# Mutational analysis of a minibinder against an Actinoplanes MarR-type protein

The binding site on this HTH marR-type domain-containing protein from Actinoplanes poses a mixed chemical problem. Its largely helical surface sets leucine, isoleucine, valine and tryptophan among arginines and glutamines, so a binder must cover nonpolar patches while leaving polar groups paired or solvated.

Target sequence: MYREYLAALVLFHQSAAQAVGLGPTDYQALNLLELRGPQTPGALATGLGLTTGATTRLVDRLVSAGYVERTMNTSDRRKITVAAVATPPALTGLLAGVRASIGAYVSGLDRNQQAVLQGYWQAATTGYADAVADLAARRH

Starting 87-residue minibinder: SEREVIAEGEEIFRDYLAAGNIGSLLDGAAYHLQEYKAAVDAGASPEEIREKRDEAKETVAYDKKKAKALGDKEALKKLEKLEKVLQ

In silico complex, binder last:
């Protein structure tokens, strides 16, 4: 059951990325920028497990597509941040459909059941994020 | 207190989730509140705790702009409440 859930999650996001013309890493970069807000290119590179050069090329692609902007901080003009400014319209619809289906199930749970579910999301997020960081560290 | 801020913030997210809202505008603020809580739980320096709280405030401001642009009044109300708590 758990591995079936993971396969469905990964396959959906891979398919969604293809449907909107984004590479898998470009798709994840846009997701992290939407989730975490504006980031420096260095912070984004670390979060994706990429080199600075690969991150620069990725940001250039997302800027060209109109999904991301680089901005200069007015109080520190040497500081550049990268921010999501649009989502592919087809992706918005795909995400909304999946989230509505899952949300309907979640809204039928009581508060204790919802707390257990949030605990699972936190534990899994931490476990996978730590594993990704370890893999990224091994590349250098 | 730091603990009261965290507890109030967690209640806001629980209420938003209870309505069936997942993968949404509050996810970023929830992530940063968790980071702030982790720093408090670990007994981090006052400077690190302040940095995590400031990151949560910045994310709330970013998410409020998105909620406003999307016309999502429910999310905007929750984000405004969270902003007040984080002051």
């Amino acid at each position: 059951m758990y591995r079936e859930y993971l396969a469905a999650l990964v396959l959906f996001h891979q398919s969604a990325a293809q449907a909107v013309g984004l590479g898998p890493t470009d798709y994840q970069a846009l997701n992290l920028l939407e989730l975490r807000g504006p980031q420096t290119p260095g912070a984004l590179a670390t979060g994706l497990g990429l080199t600075t050069g690969a991150t620069t090329r990725l940001v250039d692609r997302l800027v060209s597509a109109g999904y991301v902007e680089r901005t200069m901080n007015t109080s520190d003009r040497r500081k550049i941040t990268v921010a999501a400014v649009a989502t592919p319209p087809a992706l918005t619809g795909l995400l909304a459909g999946v989230r509505a289906s899952i949300g309907a199930y979640v809204s039928g749970l009581d508060r204790n059941q919802q707390a257990v579910l949030q605990g699972y999301w936190q534990a899994a997020t931490t476990g996978y994020a730590d594993a990704v960081a370890d893999l990224a560290a091994r590349r250098h | 207190s730091e603990r009261e801020v965290i507890a109030e913030g967690e209640e806001i997210f629980r209420d938003y989730l209870a309505a069936g809202n997942i993968g949404s505008l509050l996810d970023g603020a929830a992530y940063h509140l968790q980071e702030y809580k982790a720093a408090v739980d670990a007994g981090a320096s006052p400077e690190e705790i302040r940095e995590k709280r400031d990151e949560a405030k910045e994310t709330v401001a970013y998410d409020k702009k998105k909620a406003k642009a999307l016309g999502d009044k429910e999310a905007l109300k929750k984000l405004e409440k969270l902003e007040k708590v984080l002051q």

All structures and binding outcomes here are predictions drawn from modelled interfaces, not measurements.

Initially, Asp15 in binder helix 1 forms a salt bridge with target Arg111, and binder Leu17 rests against target Val106, Gln118 and Trp121. In the following binder loop, Ile22 covers target Arg99, Ile102 and Gly103. Helices 2 and 3 meet the region around target Arg36. Each trial mutates the best design so far, and only improvements are carried forward.

## Trial 1: Gly28Ile

Gly28Ile, in helix 2, gives a poorer predicted binder. The glycine only grazes target Leu35, and the mutant cannot be placed reliably on the target. A branched side chain may not fit here.

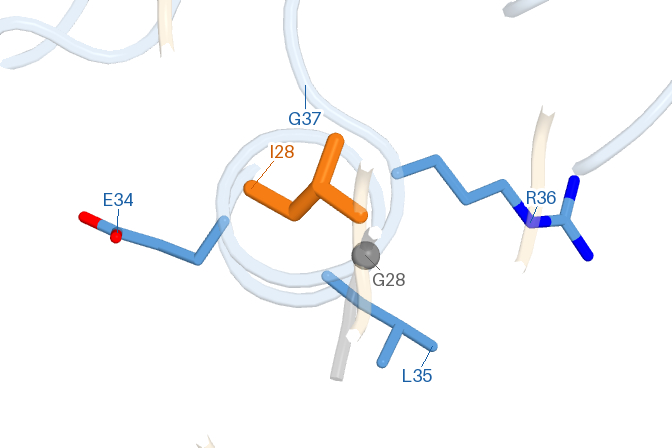
Gly28Ile beside target Glu34, Leu35, Arg36 and Gly37, with the old residue in gray, the new side chain in orange and target residues in blue. Throughout, dashed lines are the polar contacts of just the one model drawn; the text counts only contacts that most of the models share.

## Trial 2: Arg14Ala and Asp27Ile

With Arg14Ala and Asp27Ile, predicted affinity is much lower. The helix 1 arginine sits near the like charge of target Arg111, and the helix 2 aspartate brushes target Leu35. Any relief of repulsion appears to be outweighed, but no dependable binding geometry emerges to show how.

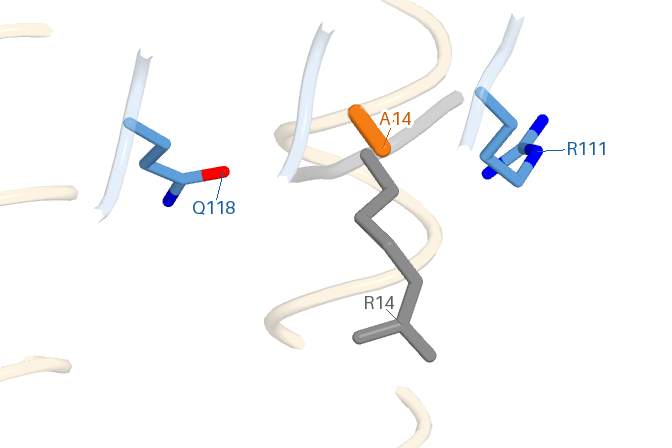
Arg14Ala with target Arg111 and Gln118.

## Trial 3: Phe13Val and Glu58Thr

Phe13Val in helix 1 and Glu58Thr in helix 3 are together predicted to be advantageous, and both are kept. Neither position contacts the target consistently before or after, so the contacts do not explain the gain.

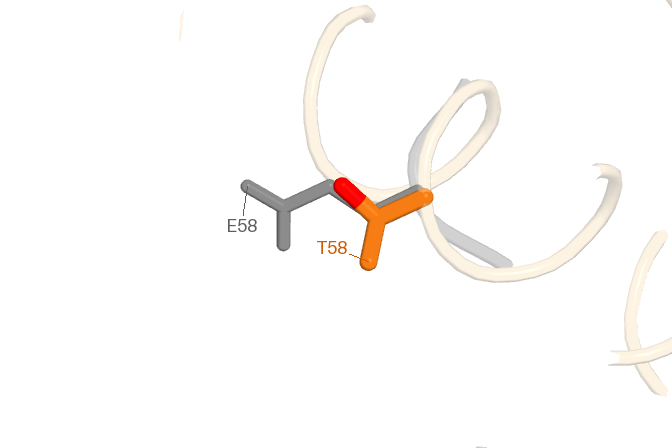
Glu58Thr, with no target residue near enough to draw.

## Trial 4: Gly20Lys, Ile22Glu and Gly23Trp

The loop mutations Gly20Lys, Ile22Glu and Gly23Trp yield a far poorer predicted binder. Beforehand, binder Gly20 skims the target, Ile22 lies against target Arg99, Ile102 and Val106, and the binder's Gly23 backbone hydrogen-bonds to target Arg99. The mutant's placement is uncertain. Charge on a nonpolar patch and crowding of the loop are both plausible causes.

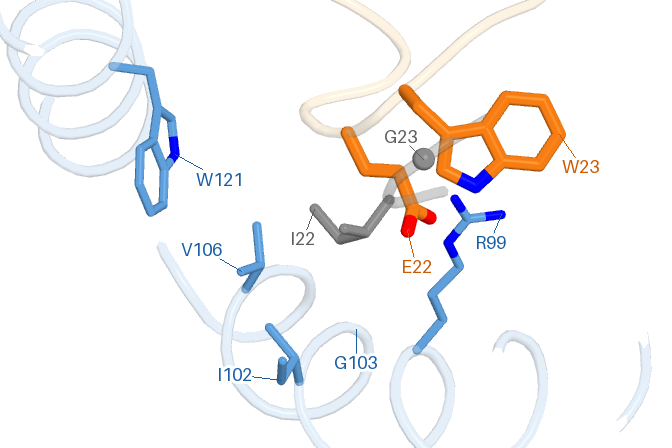
Ile22Glu and Gly23Trp with target Arg99, Ile102, Gly103, Val106 and Trp121.

## Trial 5: Arg14Lys and Tyr31Leu

Predicted affinity is higher with Arg14Lys and Tyr31Leu, and both carry forward. Binder Lys14 lightly touches target Gln118, and the close approach to the like charge of target Arg111 is gone. In helix 2, Leu31 keeps the tyrosine's contact with target Arg36 and adds target Leu35, a natural nonpolar partner.

Elsewhere, the binder's Ala18 backbone gains a hydrogen bond to target Gln114, and binder Glu35 gains a salt bridge with target Arg36. Reduced repulsion and improved packing may both contribute.

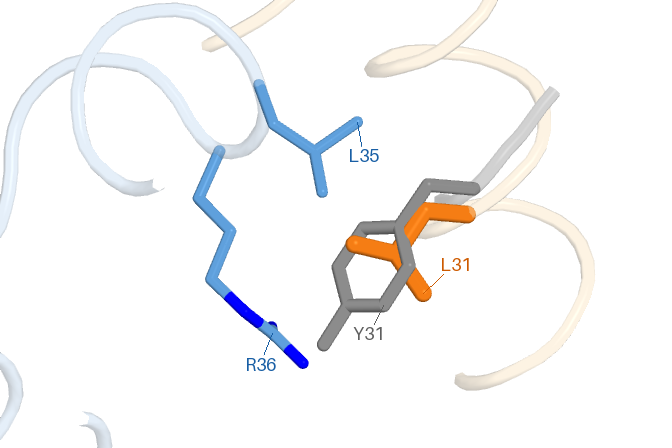
Tyr31Leu with target Leu35 and Arg36.

## Trial 6: Lys14Leu, Ala18Gly and Ala19Gln

Lys14Leu, Ala18Gly and Ala19Gln, all in helix 1, make a better predicted binder and are retained. Unlike the lysine, Leu14 nestles against target Arg111, Gln114 and Ala115, probably using their hydrocarbon portions without bringing a positive charge. Binder Gly18 gives up the alanine's contact with target Arg111 but keeps the backbone hydrogen bond. Binder Gln19 remains marginal to target Ser107, while binder Ile22 picks up target Gly103. The leucine offers the clearest explanation, although it is not tested alone.

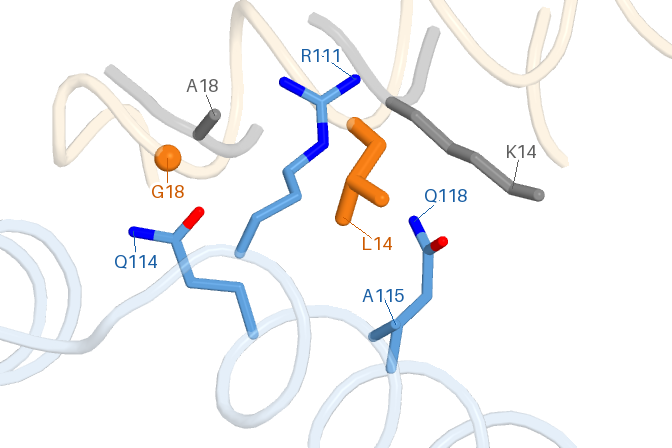
Ala18Gly and Lys14Leu with target Arg111, Gln114, Ala115 and Gln118.

## Trial 7: Gly20His and Leu31Thr

Gly20His with Leu31Thr is predicted to be strongly damaging. The histidine loses the glycine's light contacts with target Arg99, Gly103 and Ser107. The shorter, more polar threonine loses target Leu35 and scarcely reaches target Arg36. Binder Gly18 also loses its hydrogen bond, and a new one from binder Lys66 to the target's Glu34 backbone apparently cannot compensate.

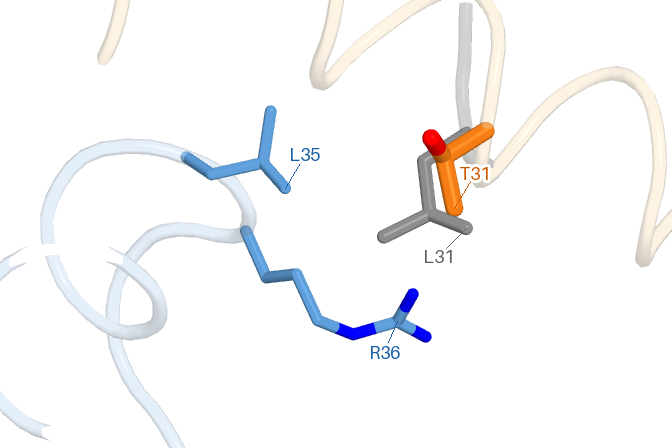
Leu31Thr with target Leu35 and Arg36.

## Trial 8: Leu14Ile and Gly28Lys

After Leu14Ile and Gly28Lys, predicted affinity is far lower. The isoleucine keeps the leucine's partners and adds target Gln118. The lysine lies along target Glu34 and Leu35, hydrogen-bonding to the former's backbone. However, binder His32 loses its hydrogen bond to the target's Arg36 backbone, and binder Tyr62 leaves target Gly37 and Pro38. Bulk at binder position 28 may displace these neighbouring contacts.

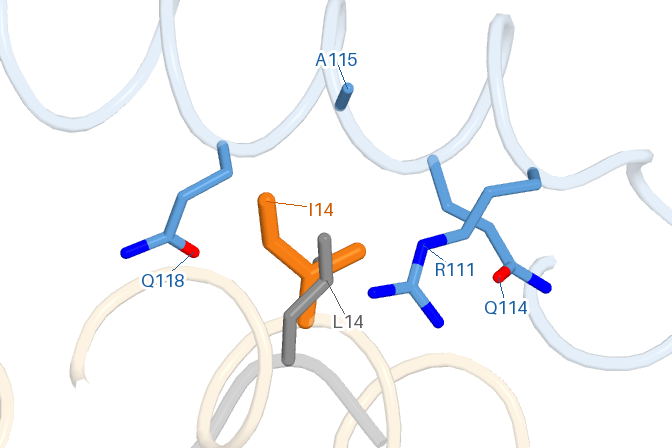
Leu14Ile with target Arg111, Gln114, Ala115 and Gln118.

## Trial 9: Asp27Trp, Gly28Lys and Gln34Tyr

Combining Asp27Trp, Gly28Lys and Gln34Tyr in helix 2 produces a much poorer predicted binder. The tryptophan reaches target Gln118 and Trp121, the lysine meets target Glu34, and the tyrosine preserves the glutamine's contact with target Gln122. Meanwhile, the binder loses its Asp15 salt bridge, its Gly18 hydrogen bond and its Ile22 contact with target Gly103. The larger side chains may lever helix 1 and the loop out of position.

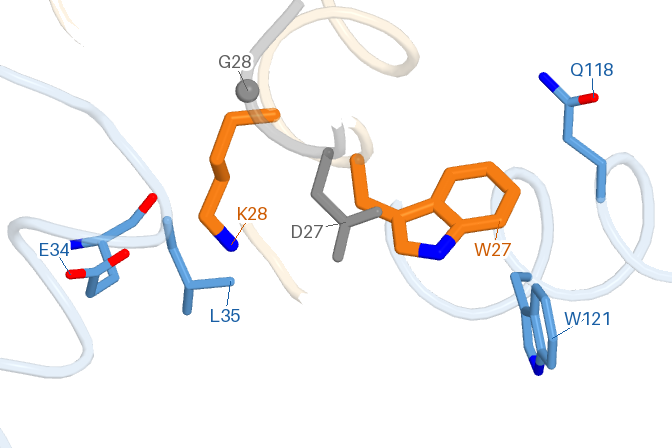
Asp27Trp and Gly28Lys with target Glu34, Leu35, Gln118 and Trp121.

## Trial 10: Gly18Tyr and Gly20Leu

Gly18Tyr and Gly20Leu are jointly predicted to be severely damaging. Both glycines lie close to the target, the first bonding through its backbone to target Gln114. There may be too little room for large replacements, although the mutant has no trustworthy bound model to confirm this.

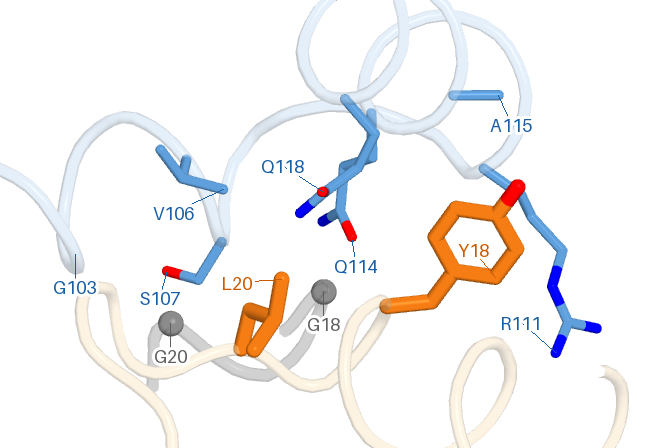
Gly18Tyr and Gly20Leu with target residues including Ser107, Arg111 and Gln114.

## Trial 11: Gly20Thr and Gly23Trp

Predicted affinity is sharply lower with Gly20Thr and Gly23Trp. The original loop hydrogen-bonds to target Arg99, whereas the mutant settles into no convincing position. Glycine allows close approaches and unusual backbone angles, which this loop may need.

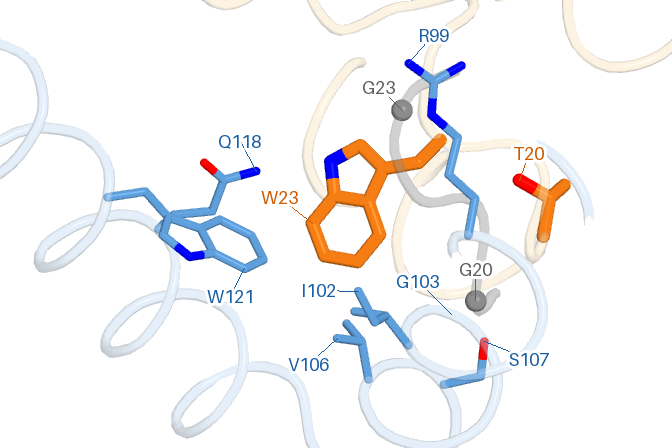
Gly23Trp and Gly20Thr with target residues including Arg99, Gly103 and Ser107.

## Trial 12: Leu17Thr and Gln34Pro

The design carrying Leu17Thr and Gln34Pro is a far poorer predicted binder. Threonine only brushes target Val106, Gln118 and Trp121, probably underfilling the patch that leucine covers. Proline still contacts target Gln122, but it lacks a backbone hydrogen-bond donor and may distort helix 2.

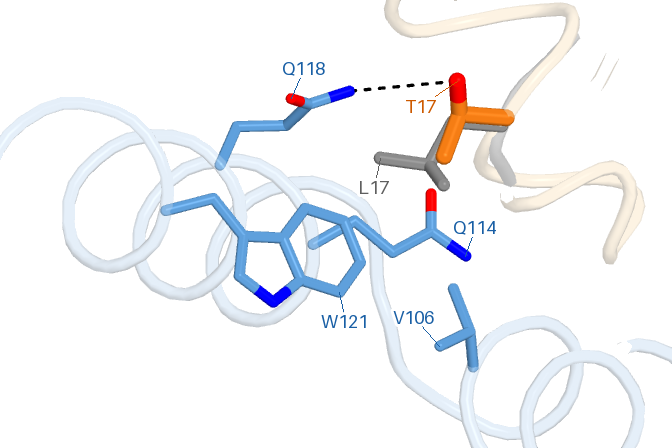
Leu17Thr with target Val106, Gln114, Gln118 and Trp121.

## Trial 13: Ile22Tyr and Gly28Phe

Ile22Tyr plus Gly28Phe is predicted to be highly damaging. In the best design so far, the isoleucine fits among target Arg99, Ile102, Gly103, Val106 and Trp121, and the glycine borders target Leu35. Aromatic rings may overfill either site, but the mutant complex is too uncertain to tell.

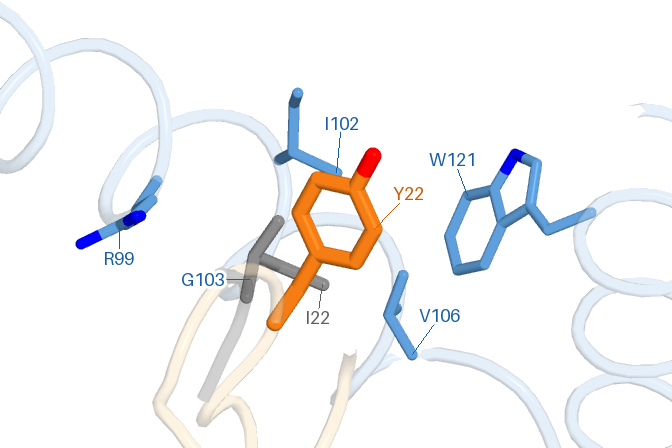
Ile22Tyr with target Arg99, Ile102, Gly103, Val106 and Trp121.

## Trial 14: Tyr62Arg

Tyr62Arg, in helix 3, is predicted to be advantageous and is kept. The tyrosine rests on target Gly37 and Pro38 and hydrogen-bonds to the target's Ala84 backbone. Arginine instead bonds to the backbone of target Glu34 and Leu35, near a helix end where exposed carbonyls would suit a positively charged donor. This exchange seems to outweigh the loss of contact between binder Ile22 and target Val106.

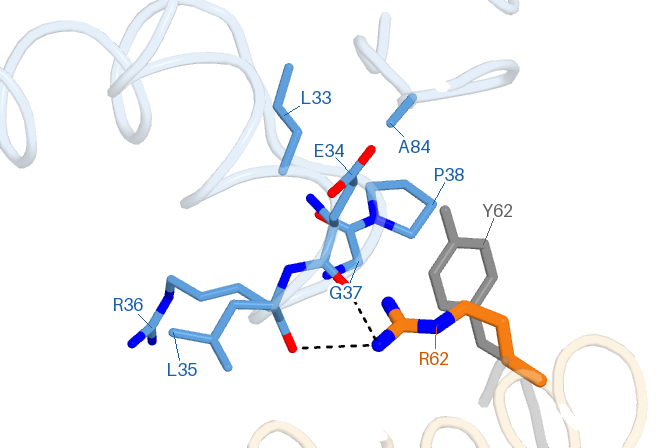
Tyr62Arg with target Leu33 through Pro38 and Ala84.

## Trial 15: Gly18Ala and Arg62Tyr

With the reversions Gly18Ala and Arg62Tyr, predicted affinity is much lower. Tyrosine recovers its former contacts at the expense of the arginine's hydrogen bonds, and alanine touches target Arg111 but loses the bond to target Gln114. Binder Leu14 separates from both of those target residues, suggesting that even a methyl group can shift helix 1. Binder Ile22 trades target Gly103 for Val106, and a new bond from binder Thr59 to the target's Arg36 backbone appears insufficient to offset the losses.

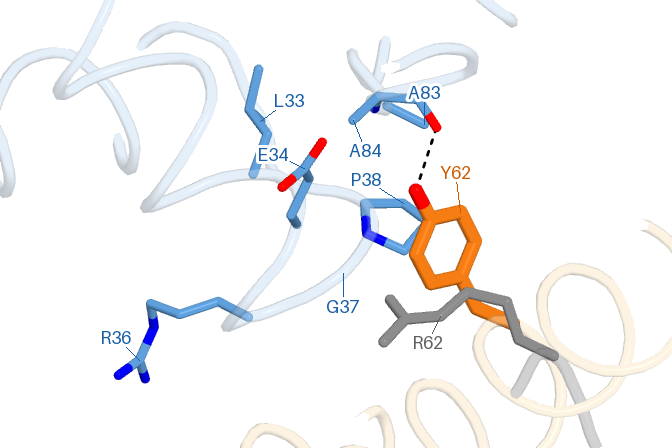
Arg62Tyr with target residues including Glu34, Gly37, Pro38 and Ala84.

## Trial 16: Asp27Leu

Asp27Leu alone gives a much poorer predicted binder. Both side chains make only glancing contact with target Leu35, so the contacts leave this result unexplained.

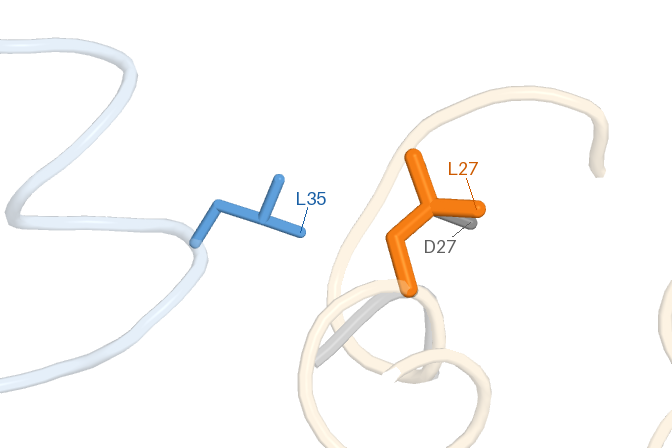
Asp27Leu with target Leu35.

## Trial 17: Asp15Glu and Ile22Tyr

Together, Asp15Glu and Ile22Tyr are predicted to be very damaging. Despite its unchanged charge, the longer glutamate loses the salt bridge with target Arg111, and binder Glu11 loses its backbone hydrogen bond to that residue. Tyrosine keeps target Arg99 and Ile102 but exchanges target Gly103 for Trp121. Side-chain shape may matter at either position.

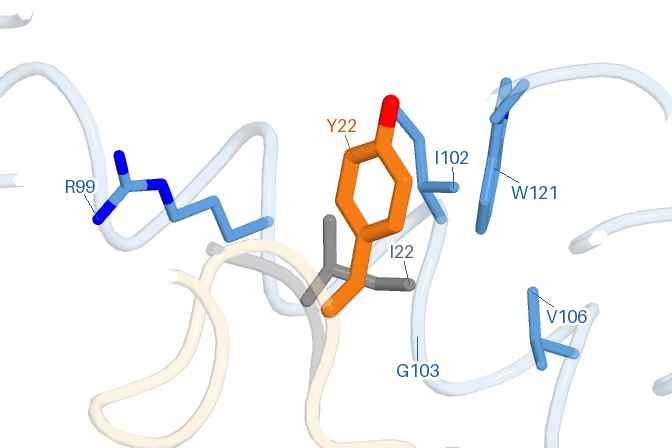
Ile22Tyr beside target Arg99, Ile102, Gly103, Val106 and Trp121.

## Trial 18: Gly23Glu and Gln34Thr

With Gly23Glu and Gln34Thr, predicted affinity is lower. Glutamate replaces the glycine's backbone hydrogen bond to target Arg99 with packing and a salt bridge. Threonine hardly reaches target Gln122, however, and binder Ile22 loses target Gly103. The new charge pair apparently does not repay these losses.

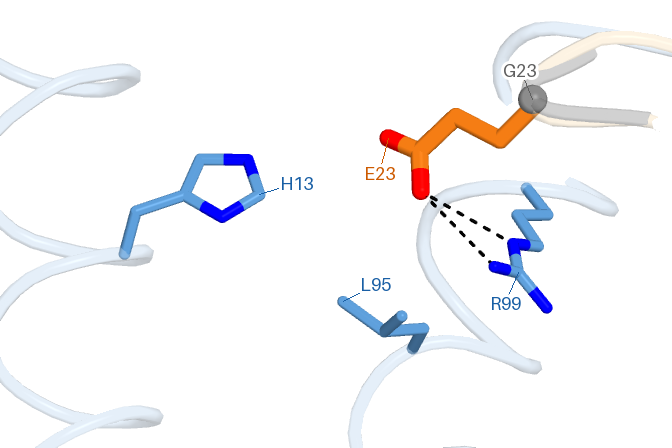
Gly23Glu with target His13, Leu95 and Arg99.

## The resulting design

The best design overall comes from trial 14 and differs from the start by Phe13Val, Arg14Leu, Ala18Gly, Ala19Gln, Tyr31Leu, Glu58Thr and Tyr62Arg. It is a far better predicted binder than the starting design, with a confidently modelled interface.

Final sequence: SEREVIAEGEEIVLDYLGQGNIGSLLDGAALHLQEYKAAVDAGASPEEIREKRDEAKTTVARDKKKAKALGDKEALKKLEKLEKVLQ

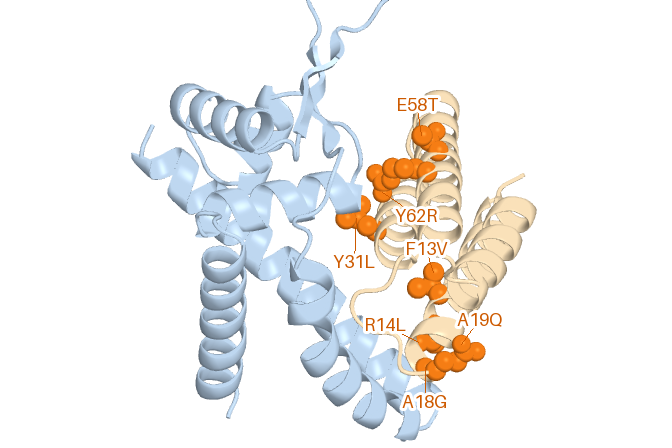
The final complex, with the target in pale blue, the binder in pale orange and side chains that differ from the start as orange spheres.

## What this target wants from a binder

The predictions favor medium-sized aliphatic side chains at the binder's main packing positions: Leu14 against target Arg111, Gln114 and Ala115; Leu17 against target Val106 and Trp121; Ile22 against target Arg99, Ile102 and Gly103; and Leu31 against target Leu35 and Arg36.

Around these, they favor polar partners of suitable reach. Binder Glu11 and Asp15 pair with target Arg111, binder Glu35 pairs with target Arg36, and binder Gln34 lies against target Gln122. Binder His32 and Arg62 hydrogen-bond to the target backbone from Glu34 to Arg36, and the arginine's predicted benefit is seen in isolation.

The models also favor glycine at binder positions 18 and 23, whose backbones bond to target Gln114 and Arg99 respectively, and at binder positions 20 and 28. Among these, only position 28 is tested alone. The predictions argue against enlarging these glycines or replacing binder Asp27 with a hydrophobic residue. On the evidence of combined mutations, they also disfavor positive charge at binder position 14, threonine at 17 or 31, and glutamate or tyrosine at 22. A new contact is best judged together with the contacts it displaces.